Side-chain replacements in an antibody Fv against a bacterial ATP synthase epsilon chain

Target, the bacterial ATP synthase epsilon chain: MALNVELVSPTQQVWSGQAVMVSARTTDGDLGILPGHTPLFGVLVDGAVSIKGVDGTTKEFNVQGGFLSVSNNRVSILTESVN

Starting Fv, numbered sequentially along each chain: VH: QVQLVQSGAEVKKPGSSVKVSCKASGGTFRYSIDSWVRQAPGQGLEWMGGIVSFFGYPNYAQKFQGRVTITADESTSTAYMELSSLRSEDTAVYYCARPVLYPLGGGLGHALVTEIWGQGTTVTVSS VL: QSALTQPASVSASPGQSITISCTGTSSDLGENSLVSWYQQHPGKAPKLLIFDTSKRASGVSHRFSGSKSGNTASLTISGLQAEDEADYYCSSPDGMFGTVFGTGTKVTVL

Modelled complex:
Amino acid sequence: MALNVELVSPTQQVWSGQAVMVSARTTDGDLGILPGHTPLFGVLVDGAVSIKGVDGTTKEFNVQGGFLSVSNNRVSILTESVN
Amino acid sequence: QVQLVQSGAEVKKPGSSVKVSCKASGGTFRYSIDSWVRQAPGQGLEWMGGIVSFFGYPNYAQKFQGRVTITADESTSTAYMELSSLRSEDTAVYYCARPVLYPLGGGLGHALVTEIWGQGTTVTVSS
Amino acid sequence: QSALTQPASVSASPGQSITISCTGTSSDLGENSLVSWYQQHPGKAPKLLIFDTSKRASGVSHRFSGSKSGNTASLTISGLQAEDEADYYCSSPDGMFGTVFGTGTKVTVL
């Protein structure tokens, strides 16, 4: 079982694919999302979003604010910008 | 505390477009999520789409993809829903709505719960 | 995502209790899904009653309670009163910022 992940900004889709884990930093603390996670909405702070792909590679993105939404193994990350 | 006030009723001909506004007062508009839900006469509630106002990032229900455009103007705290190529079946009350973020039990994250509704805008499509 | 299935109507006398079901698939309304319930009087916008499956919104009477088992959520109205005559909708999250609503249930107070 895997997560279906997209990371977007107003101007582009920065990343899309299947993952085994997504971690992010929120106003409530750090989150780690695995397949089967219950629905969750998070408010992102500036910091790293880490995506561990099904191929075993890890991508890290420095995001500036935004939202993280989890539902039915779909993870959507909306951010103002990515470095 | 947040109040949503929508534009007035509209009567439209088939094939035309309608644009409904939703002005927010009270609370912060930046990073707000504005959703649109319609209800045809005698029918249930149907989610049409939404937008995160600051990011300008809309998400639409598949049924309306290609006909609906949802936008937001942060400077006026107003969201808009435009539906094109109107048909008689589009006769409905159109609501804007906003979620409230509720902390989840167990410490991290929130539930996104649609709680704040505008008064509704009746759109009638007749020949 | 398909609409969640509710009975079209339910009726009972004042003072009695009723239960409204809301059934989805395991992908719509599985054990971990969160359910909201709304009350709508004629000509009015929906009003949130229950969120997070069982939590009452602010100002909502304790006569309203929610639960879920398997793919079925339930709203129970105890001590039925005339003002409870309305349409009731369940909902669950669907995708990014999306919502699927139930088909709606008309409650009649006899």
């Amino acid at each position: 079982m895997a997560l279906n992940v997209e990371l977007v900004s107003p101007t582009q889709q920065v990343w899309s694919g299947q993952a085994v884990m997504v971690s992010a930093r929120t106003t409530d603390g750090d989150l780690g999302i695995l397949p089967g996670h219950t629905p969750l909405f998070g408010v992102l702070v500036d910091g790293a979003v880490s995506i561990k792909g099904v191929d075993g590679t890890t991508k890290e993105f420095n995001v500036q604010g935004g939202f993280l939404s989890v539902s039915n193994n779909r993870v959507s990350i909306l951010t103002e910008s990515v470095n | 505390q947040v109040q949503l006030v929508q534009s007035g009723a509209e009567v439209k001909k088939p094939g035309s477009s309608v644009k409904v506004s939703c002005k927010a007062s009270g609370g912060t508009f930046r990073y707000s999520i504005d959703s649109w839900v319609r209800q045809a006469p005698g029918q249930g509630l149907e989610w049409m789409g939404g937008i995160v106002s600051f990011f300008g990032y809309p998400n639409y229900a598949q049924k309306f993809q290609g006909r609906v455009t949802i936008t937001a103007d942060e400077s006026t705290s107003t969201a808009y829903m435009e539906l094109s190529s109107l048909r008689s079946e589009d006769t409905a009350v159109y609501y804007c709505a906003r979620p409230v973020l509720y902390p989840l039990g167990g410490g991290l994250g929130h539930a996104l719960v649609t709680e704040i509704w505008g008064q509704g805008t009746t759109v009638t499509v007749s020949s | 995502q398909s609409a969640l299935t509710q009975p079209a109507s339910v009726s009972a006398s004042p003072g009695q209790s009723i239960t409204i079901s809301c059934t989805g698939t395991s992908s719509d309304l599985g054990e971990n899904s969160l359910v909201s319930w709304y009350q709508q009087h004629p000509g009015k916008a929906p009003k949130l009653l229950i969120f997070d499956t069982s939590k009452r919104a602010s100002g909502v009477s304790h006569r309203f309670s929610g639960s879920k088992s398997g793919n079925t959520a339930s709203l129970t109205i105890s001590g039925l009163q005339a003002e409870d005559e309305a349409d009731y909708y369940c909902s669950s999250p669907d995708g990014m910022f999306g919502t699927v609503f139930g088909t709606g249930t008309k409650v009649t107070v006899l």

All structures, and all gains, losses and neutral effects described here, were computational estimates rather than measurements.

Trial 1. The heavy-chain Leu101Pro/Gly109Asn variant was predicted to perform worse against the target than the incumbent, the starting design. In CDR-H3, Leu101 had rested against target Phe41, while Gly109 had grazed target Asp28, Leu40 and Phe41. The variant could not be placed reliably on the target. Either replacement may have disturbed the loop, since proline restricts the backbone and asparagine needs more room than glycine.

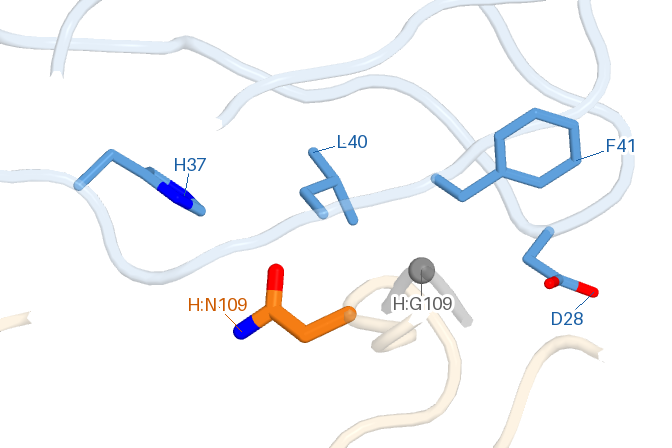
Heavy-chain Gly109Asn near target Asp28, Leu40 and Phe41, with the old side chain in gray, the new one in orange and target residues in blue. These views use one predicted model apiece and draw its polar contacts as dashes; a bond that most other predictions lack is treated as absent in the text.

Trial 2. With heavy-chain Val52Ile/Leu104Trp in place, the target was predicted to be engaged less well than by the incumbent. In CDR-H2, Ile52 kept valine's contact with target Phe67 but lost Leu78. In CDR-H3, Trp104 lay against target Pro39 instead of Leu40. Light-chain Phe97 also left target Phe41. The larger side chains may have fitted poorly, despite a new salt bridge between heavy-chain Arg30 and target Glu80.

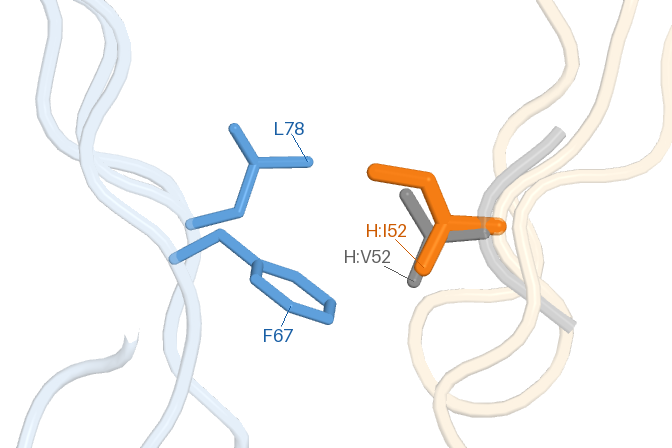
Heavy-chain Val52Ile with target Phe67 and Leu78.

Trial 3. When heavy-chain Phe54His/Leu108Pro was introduced, recognition of the target was predicted to improve. In CDR-H2, His54 only brushed target Glu80, where phenylalanine had packed, but a polar ring plausibly suited that carboxylate better. In CDR-H3, Pro108 retained target Asp28 and Leu31, added Gly29 and may have stiffened the loop. Heavy-chain Tyr57 took over target Pro10 from Phe55, and light-chain Phe97 reached target Phe67. Both replacements were carried forward, their contributions unseparated.

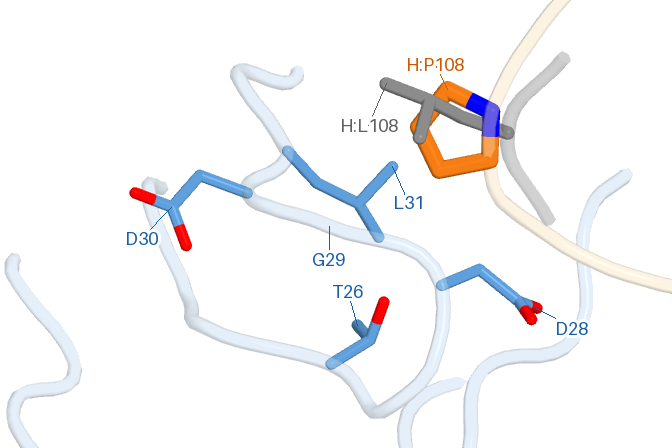
Heavy-chain Leu108Pro with target Asp28, Gly29 and Leu31.

Trial 4. Carrying light-chain Leu34Ile/Phe97Met, the binder was impaired in predicted binding relative to the new incumbent. In CDR-L1, Ile34 preserved the contact with target Pro39. In CDR-L3, Phe97 had lain against target Phe41, Phe67 and Leu78, whereas Met97 made no lasting contact. Removal of a rigid ring from this hydrophobic patch was the likelier cause.

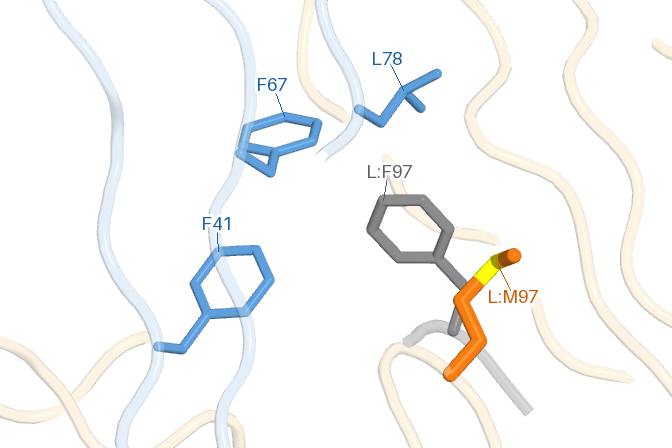
Light-chain Phe97Met with target Phe41, Phe67 and Leu78.

Trial 5. The heavy-chain Leu104Arg/light-chain Ser26Arg variant was computed to perform worse than the incumbent. Arg104 only skimmed target Thr38, Pro39 and Leu40, giving up leucine's packing against Leu40, which probably favored a compact nonpolar partner. Light-chain position 26 held no steady contact before or after. Heavy-chain Tyr31 gained a hydrogen bond to the target Gly66 backbone and the Arg30 salt bridge to target Glu80 reappeared, but heavy-chain Phe55 lost Gly66 and light-chain Phe97 lost target Phe41.

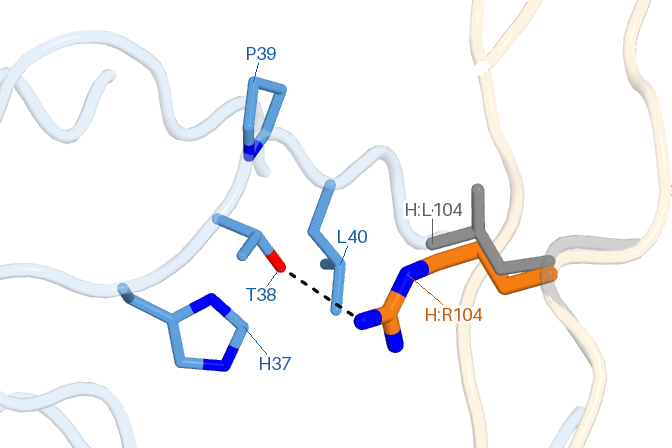
Heavy-chain Leu104Arg with target Thr38, Pro39 and Leu40.

Trial 6. With heavy-chain Phe55Tyr/Leu112Ile in place, modelled engagement of the target was poorer than with the incumbent. In CDR-H2, Tyr55 kept target Gly66, Phe67, Leu78 and Glu80 and added Thr79. In CDR-H3, Ile112 still met target Phe41. Heavy-chain Tyr57 lost target Pro10, but these small changes did not clearly explain the decline.

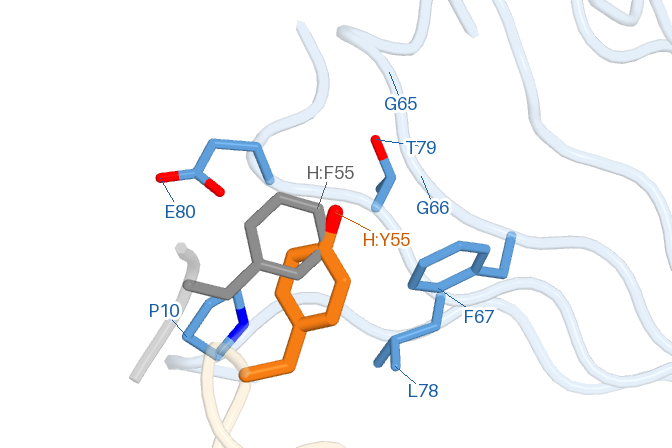
Heavy-chain Phe55Tyr with target Gly66, Phe67, Leu78, Thr79 and Glu80.

Trial 7. After heavy-chain Leu112Trp/light-chain Ser33Pro, recognition of the target was predicted to deteriorate. Trp112 scarcely reached target Phe41, suggesting that the indole fitted less well than leucine. In CDR-L1, position 33 traded a marginal contact with target Pro39 for one with Thr38. Target Pro10 passed from heavy-chain Tyr57 to Phe55. Neither the Arg30 salt bridge nor new packing of light-chain Pro93 against target Pro39 was enough to compensate.

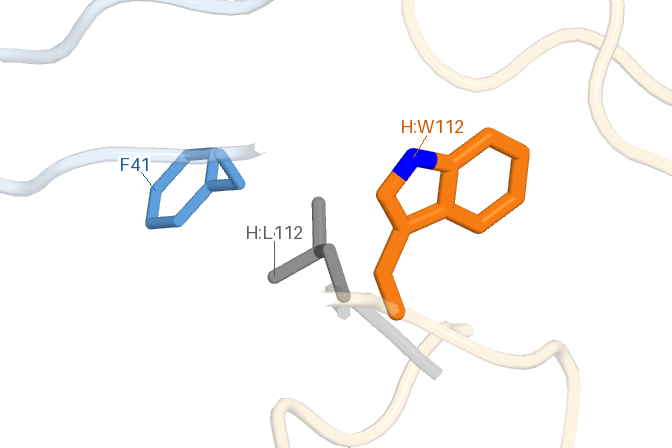
Heavy-chain Leu112Trp with target Phe41.

Trial 8. Carrying heavy-chain Phe55Tyr/light-chain Asn32His, the binder was expected to bind more weakly than the incumbent. Tyr55 hydrogen-bonded to the target Gly66 backbone and gained Thr79 but lost Leu78. In CDR-L1, His32 left target Pro39 for Gly36 and Thr38, hydrogen-bonding to the Gly36 backbone. Light-chain Phe97 lost target Phe67. The new hydrogen bonds may not have repaid the lost packing, and both Tyr55 variants had now fared worse.

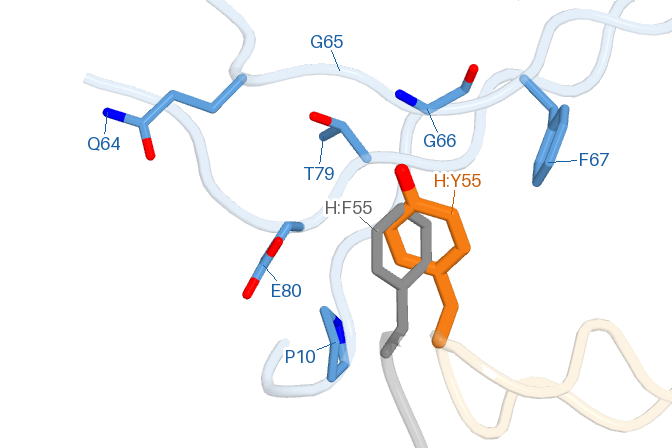
Heavy-chain Phe55Tyr with target Gly66, Phe67, Thr79 and Glu80.

Trial 9. The heavy-chain Phe55Leu/His110Tyr variant was predicted to outperform the incumbent. The smaller Leu55 kept target Leu78 and Glu80 but gave up Gly66 and Phe67. In CDR-H3, Tyr110 preserved histidine's hydrogen bond to target Asp28 and its backbone pairing with Phe41, and additionally packed against Asp28. Heavy-chain Tyr31 gained a hydrogen bond to target Glu80. The larger ring at 110 was a plausible, though not isolated, source of the gain. Both replacements were retained.

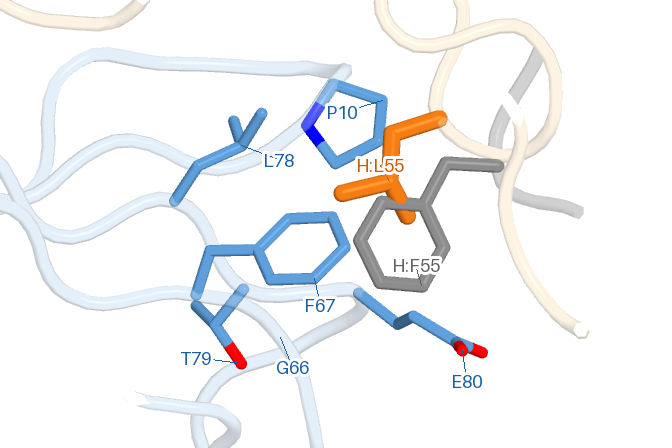
Heavy-chain Phe55Leu with target Gly66, Phe67, Leu78 and Glu80.

Trial 10. With heavy-chain Ile33Leu/light-chain Met96Ile in place, the target was predicted to be engaged about as well as by the incumbent. In CDR-H1, Leu33 kept target Phe41 and added Phe67. In CDR-L3, Ile96 met target Ser76 and Leu78 as methionine had, and light-chain Asn32 gained target Pro39. These sites appeared to tolerate conservative hydrophobic exchanges, but the incumbent stood.

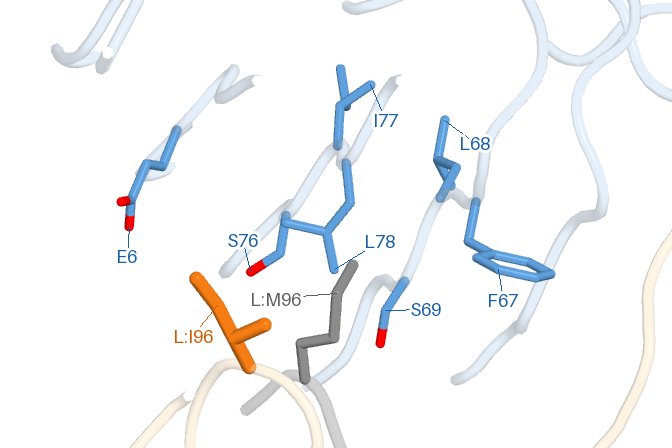
Light-chain Met96Ile with target Ser76 and Leu78.

Trial 11. When heavy-chain Leu55Phe/light-chain Asp94Glu was introduced, predicted recognition of the target improved. The restored Phe55 spread beyond target Leu78 and Glu80 to Pro10, Gly66, Phe67 and Thr79. Light-chain position 94, in CDR-L3, had no steady contact as either acid. Light-chain Asn32 gained target Pro39, while heavy-chain Tyr31 lost its hydrogen bond to target Glu80. Broader aromatic coverage offered the simplest explanation, although Glu94 may have helped indirectly. Both replacements entered the incumbent.

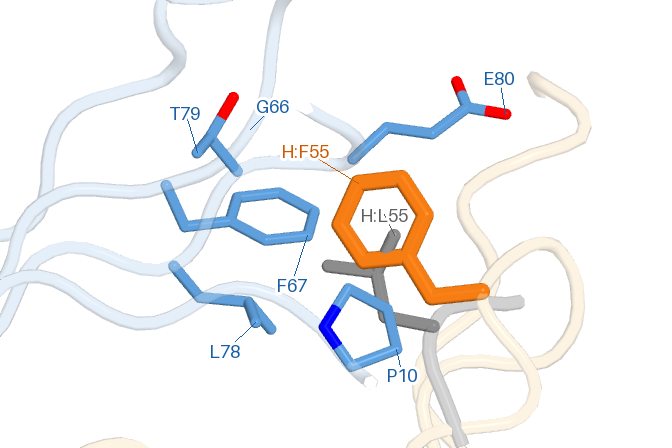
Heavy-chain Leu55Phe with target Pro10, Gly66, Phe67, Leu78, Thr79 and Glu80.

Trial 12. Carrying heavy-chain Gly107Arg/light-chain Thr53Asn, the binder was severely impaired in predicted binding. Neither original residue had steadily contacted the target. Arg107 merely grazed target Thr38, and Asn53, in CDR-L2, remained uninvolved. Heavy-chain Tyr110 gained packing against target Phe41, but His54 lost the incumbent's hydrogen bond to target Glu80. These changes hardly accounted for so large a decline, and CDR-H3 may have needed the flexibility of glycine.

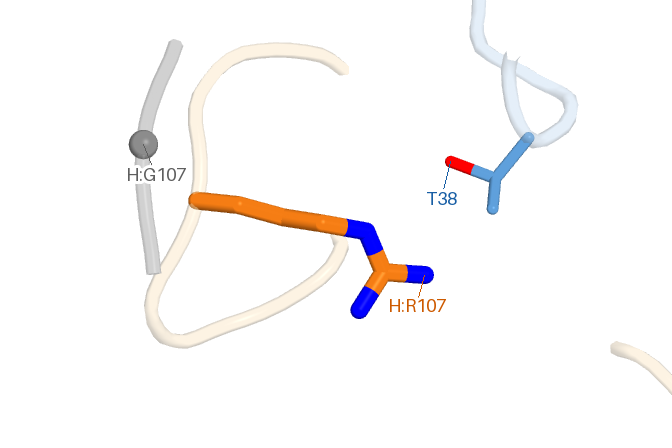
Heavy-chain Gly107Arg with target Thr38.

Trial 13. The heavy-chain Pro103Lys/light-chain Ser33Asn variant was computed to perform far worse than the incumbent. In CDR-H3, Pro103 had made no lasting contact, whereas Lys103 formed a salt bridge with target Asp46. Asn33 lost serine's faint contact with target Pro39. The binder shifted, separating heavy-chain Phe55 from target Thr79 and light-chain Met96 from target Ser69, and heavy-chain Tyr110 no longer packed against target Asp28. The ion pair seemingly came at the expense of the wider fit.

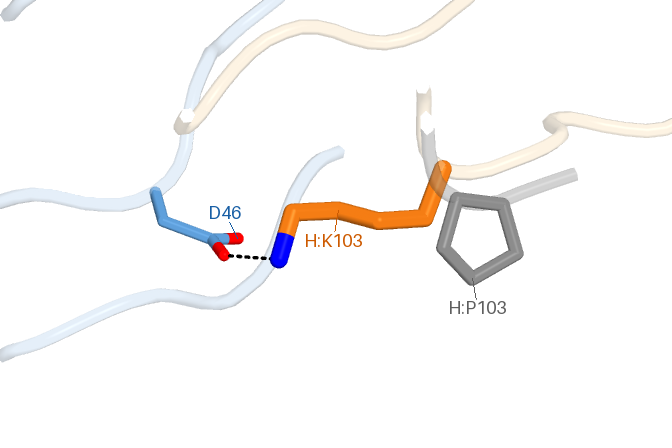
Heavy-chain Pro103Lys with target Asp46, the old binder superimposed on the new pose.

Trial 14. With heavy-chain Pro103Lys/light-chain Glu94Asp in place, modelled engagement was far poorer than with the incumbent. Lys103 again paired with target Asp46, light-chain position 94 remained without steady contact, and the binder adopted a different pose. The recurrence implicated Lys103, perhaps because proline had shaped CDR-H3 or because the new charge drew the loop elsewhere.

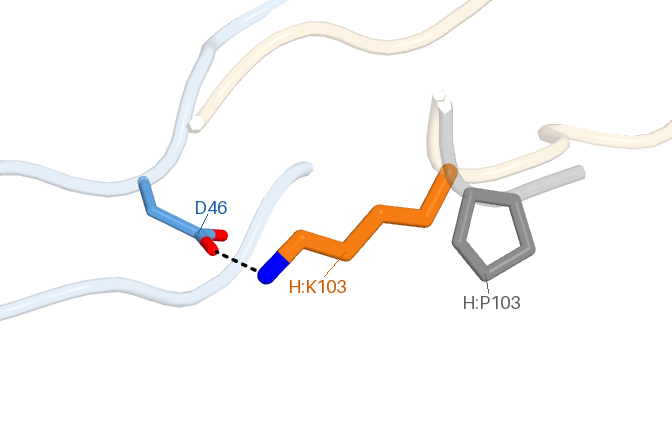
Heavy-chain Pro103Lys and target Asp46, with the old binder overlaid on the new pose.

Trial 15. After light-chain Ser33Asn/Glu94Asp, recognition of the target was predicted to deteriorate. Asn33 again lost target Pro39, while Asp94, unlike glutamate, hydrogen-bonded to target Asn72. Heavy-chain Tyr110 gained target Val43, but light-chain Phe97 lost target Leu78. Together these replacements cost less than either had alongside heavy-chain Pro103Lys, supporting the lysine as the main liability in trials 13 and 14.

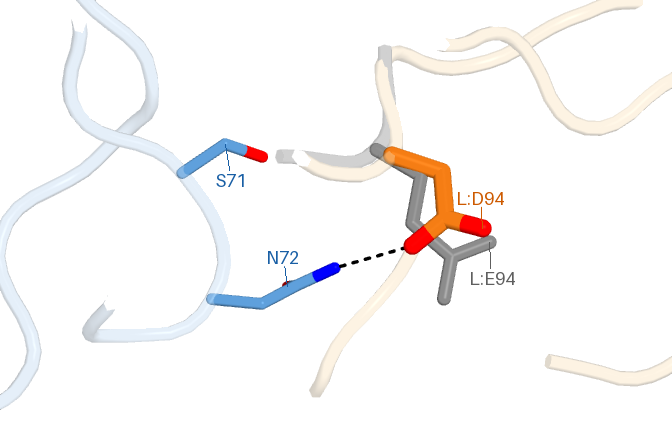
Light-chain Glu94Asp with target Ser71 and Asn72, the old binder superimposed on the new pose.

Trial 16. Carrying heavy-chain Pro108Val/Leu112Phe, the binder was expected to bind much more weakly than the incumbent. Val108 kept target Asp28 and Leu31 but lost Gly29, and Phe112 still met target Phe41. So modest a contact change did not explain the size of the effect. Loss of proline's backbone constraint or a poorer fit at 112 could have contributed.

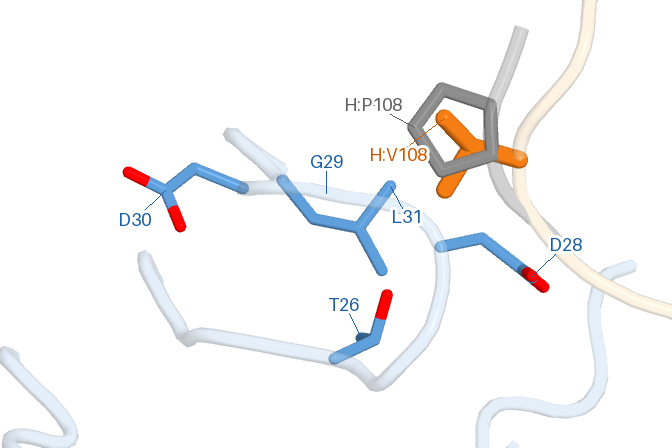
Heavy-chain Pro108Val with target Asp28, Gly29 and Leu31.

Trial 17. The heavy-chain Tyr31Trp/Gly109Val variant was predicted to perform far worse than the incumbent. In CDR-H1, Trp31 lay against target Phe67 as tyrosine had. Val109 pressed against target Leu31 and Leu40, while neighboring Pro108 lost Leu31. Heavy-chain Ile33 gained target Phe41, but light-chain Asn32 and Met96 lost target Pro39 and Ser69, respectively. As in trial 1, a side chain at 109 may have crowded the loop.

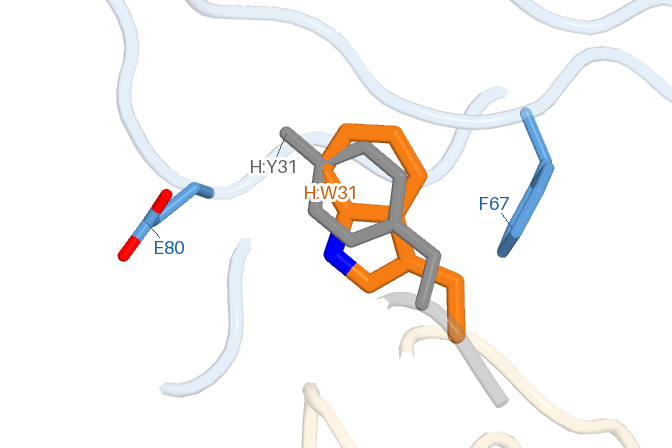
Heavy-chain Tyr31Trp with target Phe67 and Glu80.

The best design was that of trial 11, which differed from the start by heavy-chain Phe54His/Leu108Pro/His110Tyr and light-chain Asp94Glu. It was predicted to bind far better than the starting design, with a confidently modelled interface.

Final Fv: VH: QVQLVQSGAEVKKPGSSVKVSCKASGGTFRYSIDSWVRQAPGQGLEWMGGIVSHFGYPNYAQKFQGRVTITADESTSTAYMELSSLRSEDTAVYYCARPVLYPLGGGPGYALVTEIWGQGTTVTVSS VL: QSALTQPASVSASPGQSITISCTGTSSDLGENSLVSWYQQHPGKAPKLLIFDTSKRASGVSHRFSGSKSGNTASLTISGLQAEDEADYYCSSPEGMFGTVFGTGTKVTVL

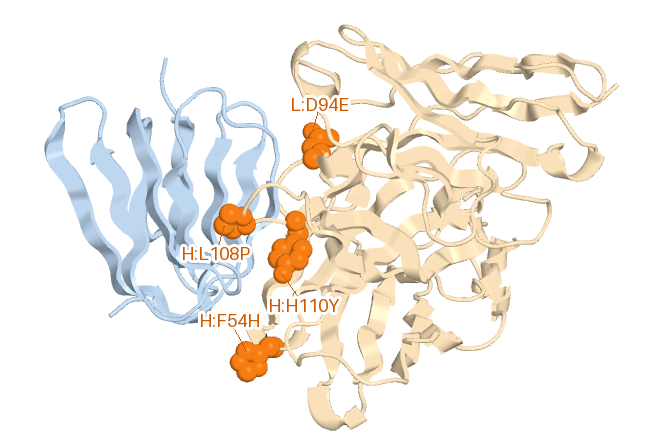
The final complex, with the target in pale blue, the binder in pale orange and side chains differing from the start as orange spheres.

Overall, the predictions favored hydrophobic coverage of target Phe41, Phe67 and Leu78. The preferred side chains were phenylalanine at heavy-chain 55 and light-chain 97, leucine at heavy-chain 101 and 112, and valine at heavy-chain 52, supported by heavy-chain Tyr31 and Tyr57. At light-chain 96, either methionine or isoleucine appeared acceptable. Toward the edges, they favored heavy-chain Leu104 against target Leu40, Pro108 against target Asp28, Gly29 and Leu31, Tyr110 against target Asp28 with backbone pairing to Phe41, and a polar His54 hydrogen-bonded to target Glu80. Light-chain Asn32 and Leu34 covered target Pro39.

Although replacements were tested only in pairs, the predictions argued against disturbing heavy-chain Pro103, Gly107 and Gly109, which probably shaped CDR-H3. They also disfavored tyrosine at heavy-chain 55, bulky or charged residues at 104, and aromatic or beta-branched residues at 112. New salt bridges to target Asp46 or Glu80 arose only in variants predicted to bind worse, so preserving the hydrophobic fit and the loop geometry appeared to matter more than adding ion pairs.